Biochemist: The target is the FAS1 domain-containing protein from Lupinus luteus: MKNQASGVIGDFNKAQQDAGITIFVPRDAAFARLPQSLKIQSLPADKKALVIEYHAIHSYYGADILKILVNPFEPTLATEVTNATSFRFSIAQFKGYVVIHTGIGKRSVVMETIYDRKPLAIYSVSDVLLPRDIFQ

The starting minibinder is: MKKVKVKVSKDFSLEVPEKYEEKQKKITKILKSSGESDIVSFLREVFKFIAELFSDDDSELFALAAIAAIMIVYNAKEKEEKKK

Structural biologist: Every structure and binding outcome here is predicted by modelling, not measured.

Biochemist: What does I50→Y do to the binder?

Structural biologist: I50, on helix 2, only grazes target I52. Predicted affinity falls sharply, so the starting design remains the parent. No reliable complex emerges; perhaps tyrosine is too bulky here.

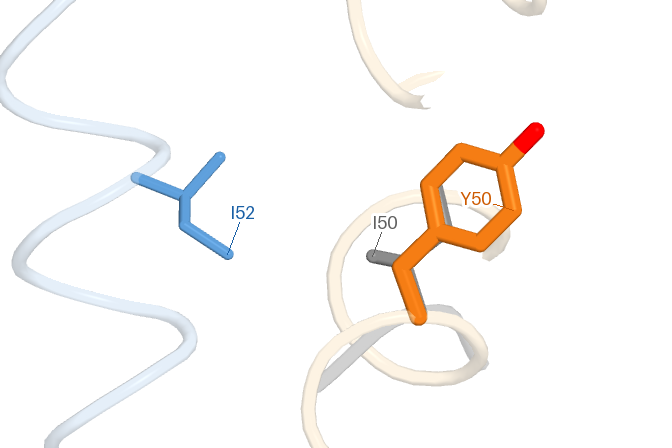
I50→Y beside target I52, with the old side chain gray, the new one orange and the target blue. These views use one predicted model apiece and draw its polar contacts as dashes; a bond that most other predictions lack is treated as absent in the text.

Biochemist: And F42→L + F47→W, on the same helix?

Structural biologist: F42 has no steady partner, while F47 rests on target I52 and E53. The modelled interaction gets stronger, making this design the parent. W47 keeps both contacts and adds target I23, A56 and L77. Its larger ring probably fills a mostly hydrophobic patch better, though L42 may contribute.

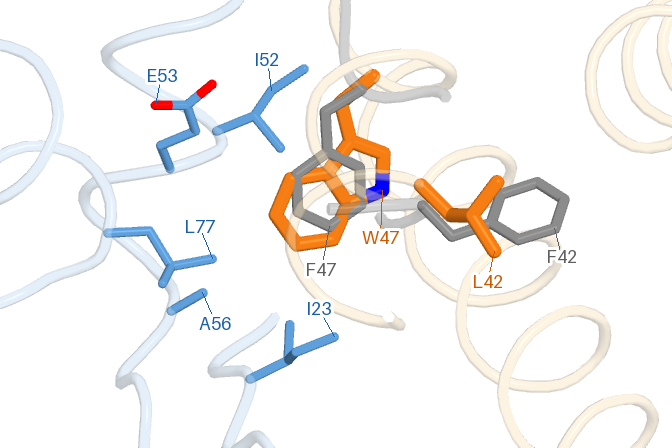
F42→L + F47→W, with target I23, I52, E53, A56 and L77.

Biochemist: What about L43→N + R44→E + K77→M?

Structural biologist: L43 touches target I21, R44 forms salt bridges with target E53 and E80, and K77, on helix 3, lies near target R117. Predicted affinity falls steeply, with no dependable pose. Charge repulsion at 44 and a lost hydrophobic contact at 43 are plausible causes.

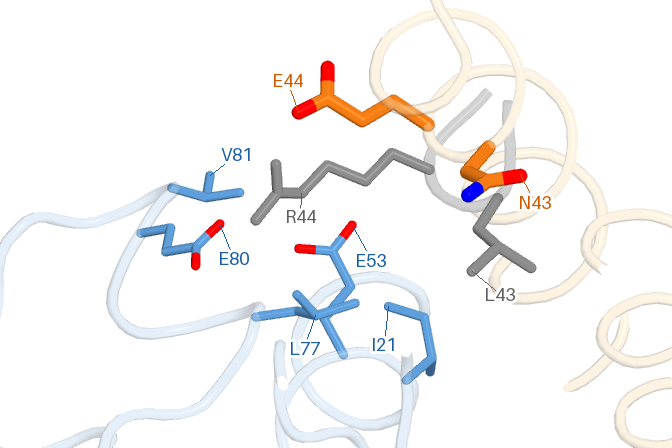
L43→N + R44→E laid onto the parent's pose, with target I21, E53 and E80.

Biochemist: How does F54→W + A69→V fare?

Structural biologist: Loop residue F54 makes no lasting contact; A69, on helix 3, meets target L120. The modelled interaction gets much weaker. V69 still meets L120 and binder A51 gains target A45, but binder I70 loses target Y115. Valine may nudge the helix aside, though W54 could also matter.

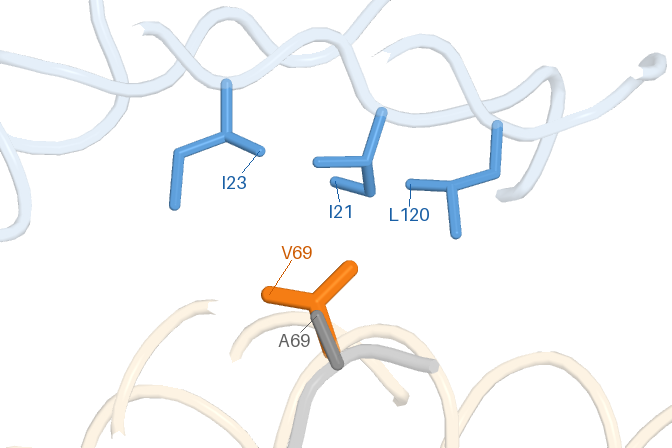
A69→V with target I21, I23 and L120.

Biochemist: And S59→Q?

Structural biologist: S59, early in helix 3, touches target F31. Predicted affinity holds about level, so the parent stays. Glutamine keeps that contact and hydrogen-bonds to target D28, perhaps gaining little over bonding to water.

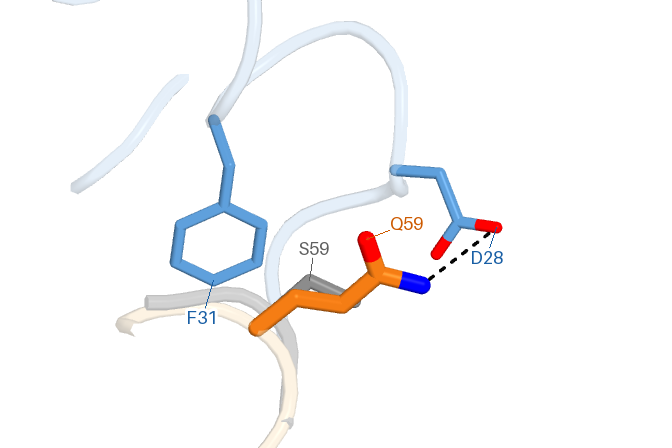
S59→Q with target D28 and F31.

Biochemist: What happens with L43→M + A69→L?

Structural biologist: The old residues sit against target I21 and L120, respectively. Predicted affinity falls a long way. M43 shifts to target E53 and L77, L69 to target I23, and binder R44 loses its bridge to E53. That suggests a displaced interface, which either change could cause.

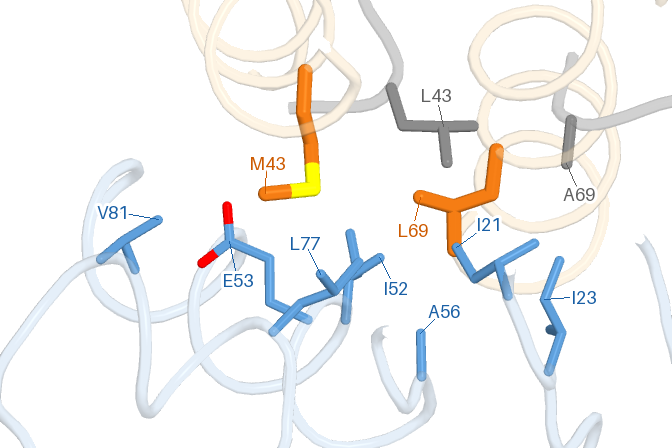
L43→M + A69→L with target I21, I23, E53 and L77.

Biochemist: And D58→Y + S59→V, in helix 3?

Structural biologist: Both old residues touch target F31, and D58 hydrogen-bonds to the target backbone at I40 and Q41. The modelled interaction is essentially unchanged, and the parent stays. Y58 reaches target L34 and K39 but loses the Q41 bond, while V59 adds target D28. Extra packing may merely offset lost bonding.

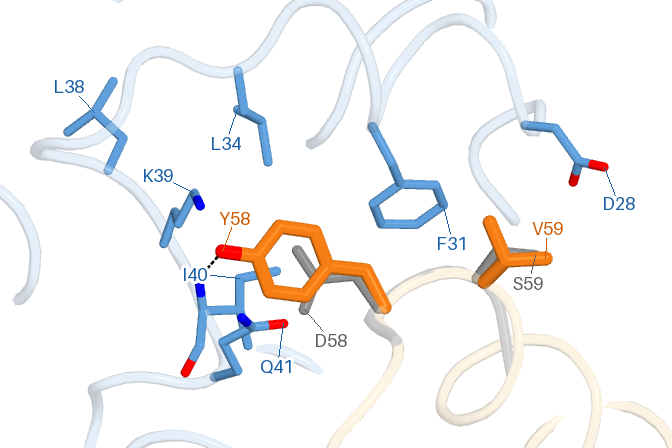
D58→Y + S59→V with target D28, F31, L34, K39, I40 and Q41.

Biochemist: What about S59→T + F62→M?

Structural biologist: S59 touches target F31, and F62 nestles among target P26, F31, I40, V51, I52 and H55. There is a large fall in predicted affinity. T59 adds target D28, but M62 retains only F31, I52 and H55. Since position 59 tolerates other changes, losing the pocket-filling ring is the likelier cause.

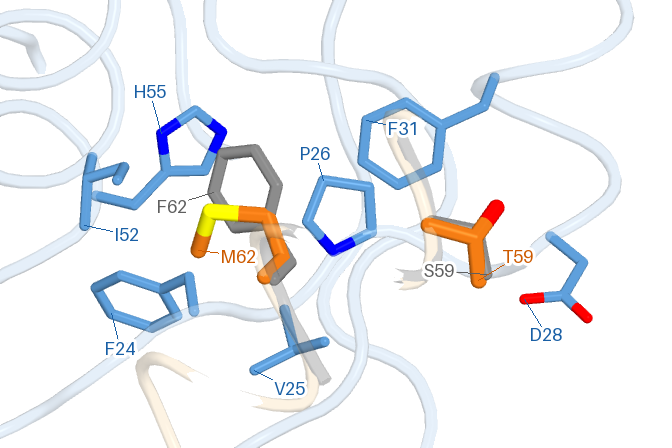
S59→T + F62→M with target P26, D28, F31, I52 and H55.

Biochemist: And A69→K alone?

Structural biologist: A69 lies against target L120. The modelled interaction gets far weaker, and the binder's placement becomes uncertain. A long, charged side chain probably fits poorly against this close hydrophobic surface.

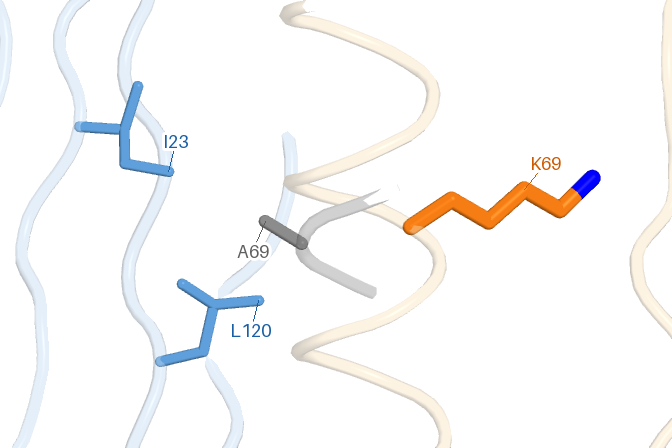
A69→K laid onto the parent's pose, with target I23 and L120.

Biochemist: How about S33→K + K77→E + K84→Q?

Structural biologist: S33, on helix 1, and terminal K84 have no steady contacts; K77 faces the like charge of target R117. Predicted affinity hardly moves, so the parent is kept. E77 forms a salt bridge with R117, possibly too exposed to water to count for much.

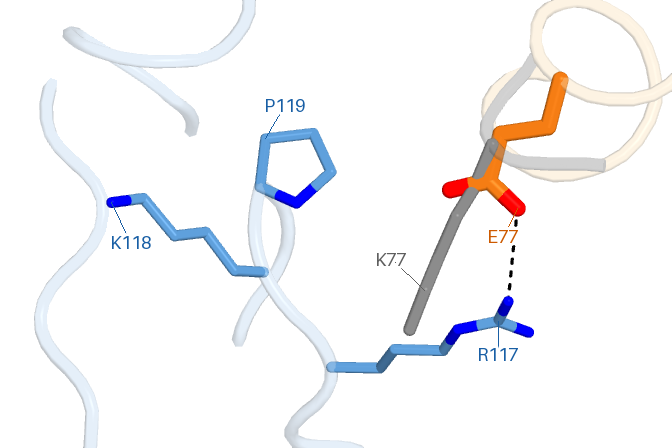
K77→E near target R117, with the parent laid onto the new pose.

Biochemist: What does Y74→H do?

Structural biologist: Y74, on helix 3, only brushes target Y115 and R117. Predicted affinity rises, and this design becomes the parent. Histidine hydrogen-bonds to Y115, probably because its smaller ring puts a polar atom at a suitable distance.

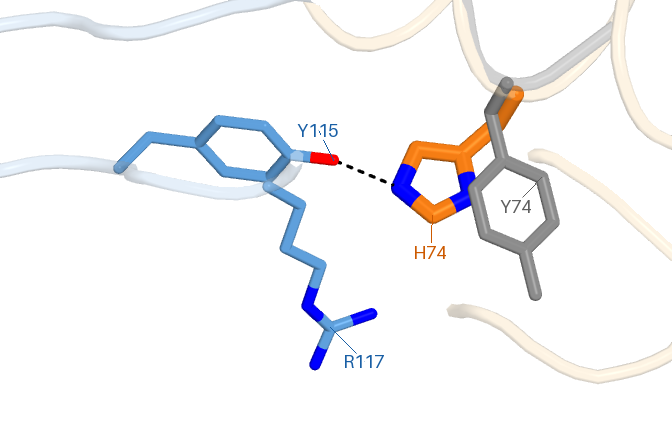
Y74→H with target Y115 and R117.

Biochemist: And S33→K + N75→Y?

Structural biologist: Neither old residue, on helices 1 and 3, steadily touches the target. The modelled interaction gets stronger, and both changes join the parent. The new side chains lack steady contacts too, but binder D57 gains a backbone hydrogen bond to target Q41, and binder A66 meets target I122. The effect may be indirect.

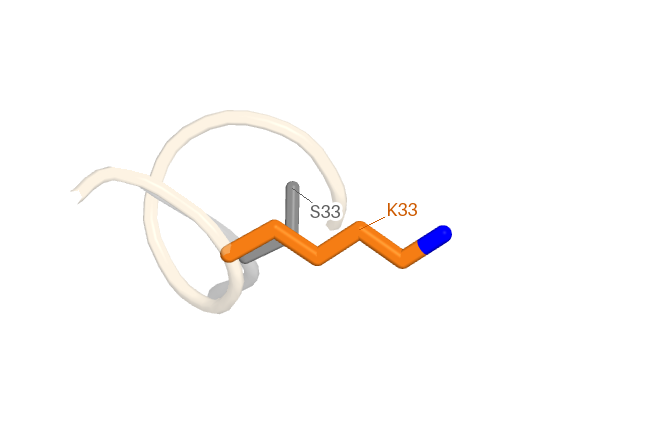
S33→K, with no target residue near enough to draw.

Biochemist: What about A51→T + A69→R?

Structural biologist: A51, on helix 2, touches target A45, K48 and A49, its backbone bonding to K48; A69 touches target L120. Predicted affinity falls heavily, leaving no trustworthy pose. Arginine probably suits position 69 as poorly as lysine, and threonine may add crowding.

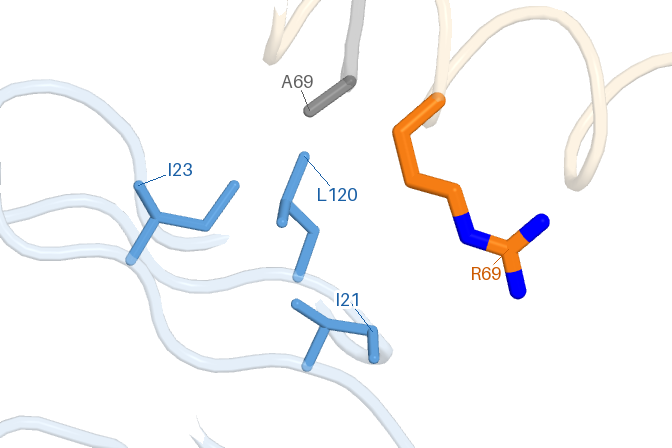
A69→R laid onto the parent's pose, with target I21, I23 and L120.

Biochemist: And R44→V + D56→E + A65→L?

Structural biologist: R44 bridges target E53 and E80 and bonds to the target backbone at L77. Loop residue D56 skims target Q41, and A65, on helix 3, skims target I52. The modelled interaction becomes much weaker. L65 settles against I52, but V44 and E56 have no steady partners. Losing arginine's network is the likeliest cause, though it isn't isolated.

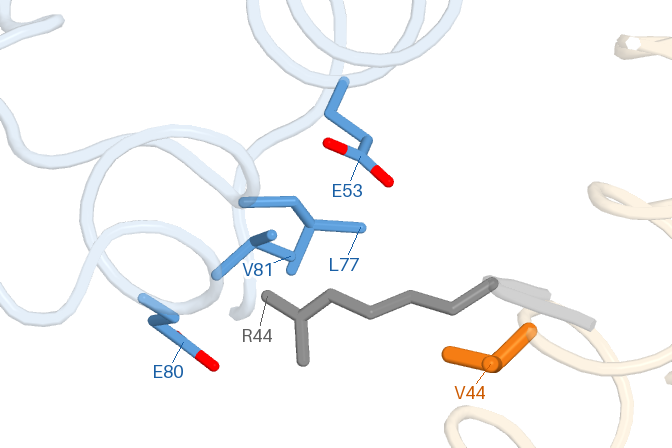
R44→V with target E53, L77, E80 and V81.

Biochemist: How does F62→L + A66→I + H74→F fare?

Structural biologist: F62 fills the pocket by target F31, A66 touches target I122, and H74 bonds to target Y115. Predicted affinity falls sharply, with no convincing complex. Leucine may underfill the pocket, isoleucine may crowd, and phenylalanine cannot make histidine's hydrogen bond.

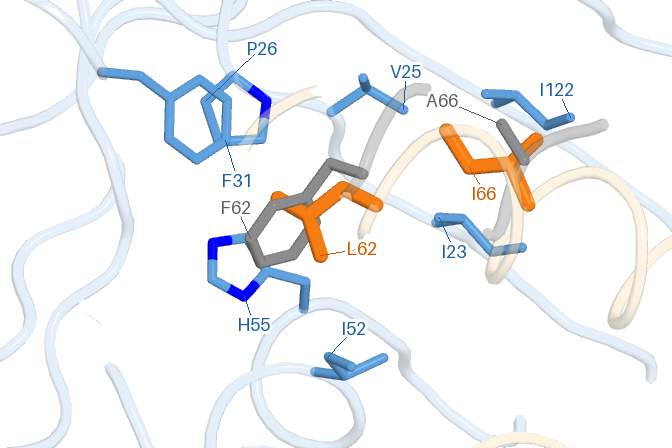
F62→L + A66→I with target P26, F31, I52, H55 and I122.

Biochemist: And L31→I + S37→D + E52→N?

Structural biologist: L31, on helix 1, and loop residue S37 lack steady contacts; E52, on helix 2, grazes target A45. Predicted affinity rises, giving a new parent. Contacts at these positions stay the same, while binder F12 gains target Y115. The contacts don't reveal which change helps.

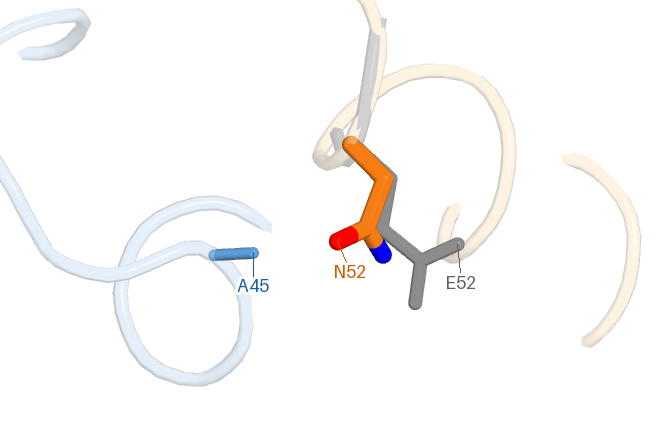
E52→N beside target A45.

Biochemist: What about K77→E alone?

Structural biologist: K77 still sits near target R117. The modelled interaction stays about as strong, so the change is dropped. The salt bridge forms again, suggesting that this charge pairing is worth little.

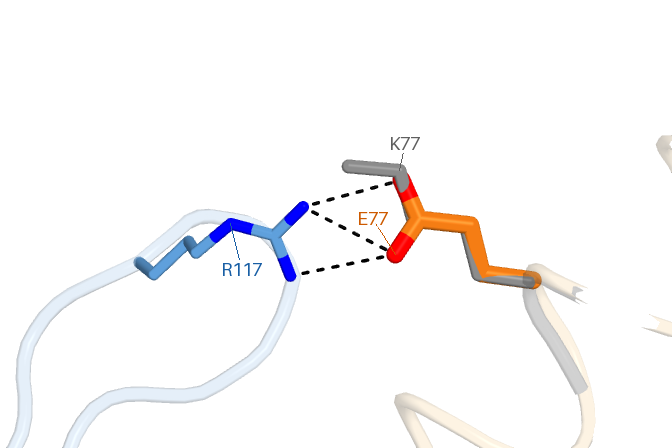
K77→E beside target R117.

Biochemist: And K3→Y + D56→E?

Structural biologist: K3, on strand 1, has no steady partner, and D56's backbone now bonds to target K39. Predicted affinity is about unchanged, and the parent stays. Y3 finds no partner, E56 merely brushes target Q41, and binder S59 loses a hydrogen bond to target D28. The lost bonds seem dispensable.

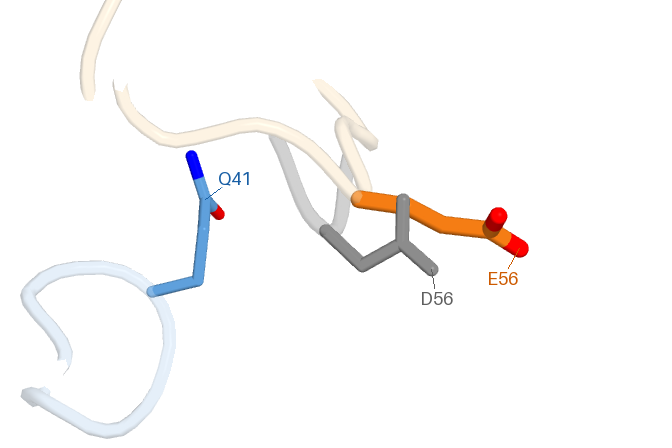
D56→E beside target Q41.

Biochemist: Which design is best overall?

Structural biologist: The one carrying L31→I + S33→K + S37→D + F42→L + F47→W + E52→N + Y74→H + N75→Y, with a confidently modelled interface and predicted affinity far above the start: MKKVKVKVSKDFSLEVPEKYEEKQKKITKIIKKSGEDDIVSLLREVWKFIANLFSDDDSELFALAAIAAIMIVHYAKEKEEKKK

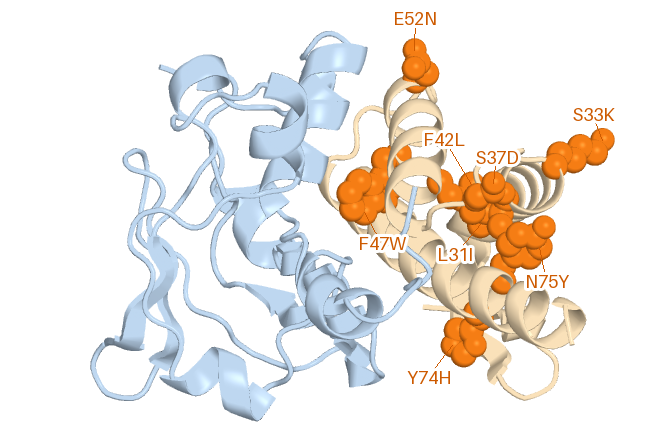
The final complex, with the target pale blue, the binder pale orange and the changed side chains as orange spheres.

Biochemist: What does this target want from a binder?

Structural biologist: The predictions favor large aromatics on helices 2 and 3: tryptophan at 47 against target I23, I52 and L77, and phenylalanine at 62 among target P26, F31 and H55. They also favor arginine at 44 facing target E53 and E80, histidine at 74 bonding to target Y115, and a small alanine at 69 against target L120. Leucine at 43 and alanines at 51 and 66 look worth keeping, though that evidence comes from combined changes.

They argue against enlarging 69, putting tyrosine at 50, or removing the charge at 44 or the ring at 62. Extra contacts at 58, 59 or 77 bring little predicted benefit.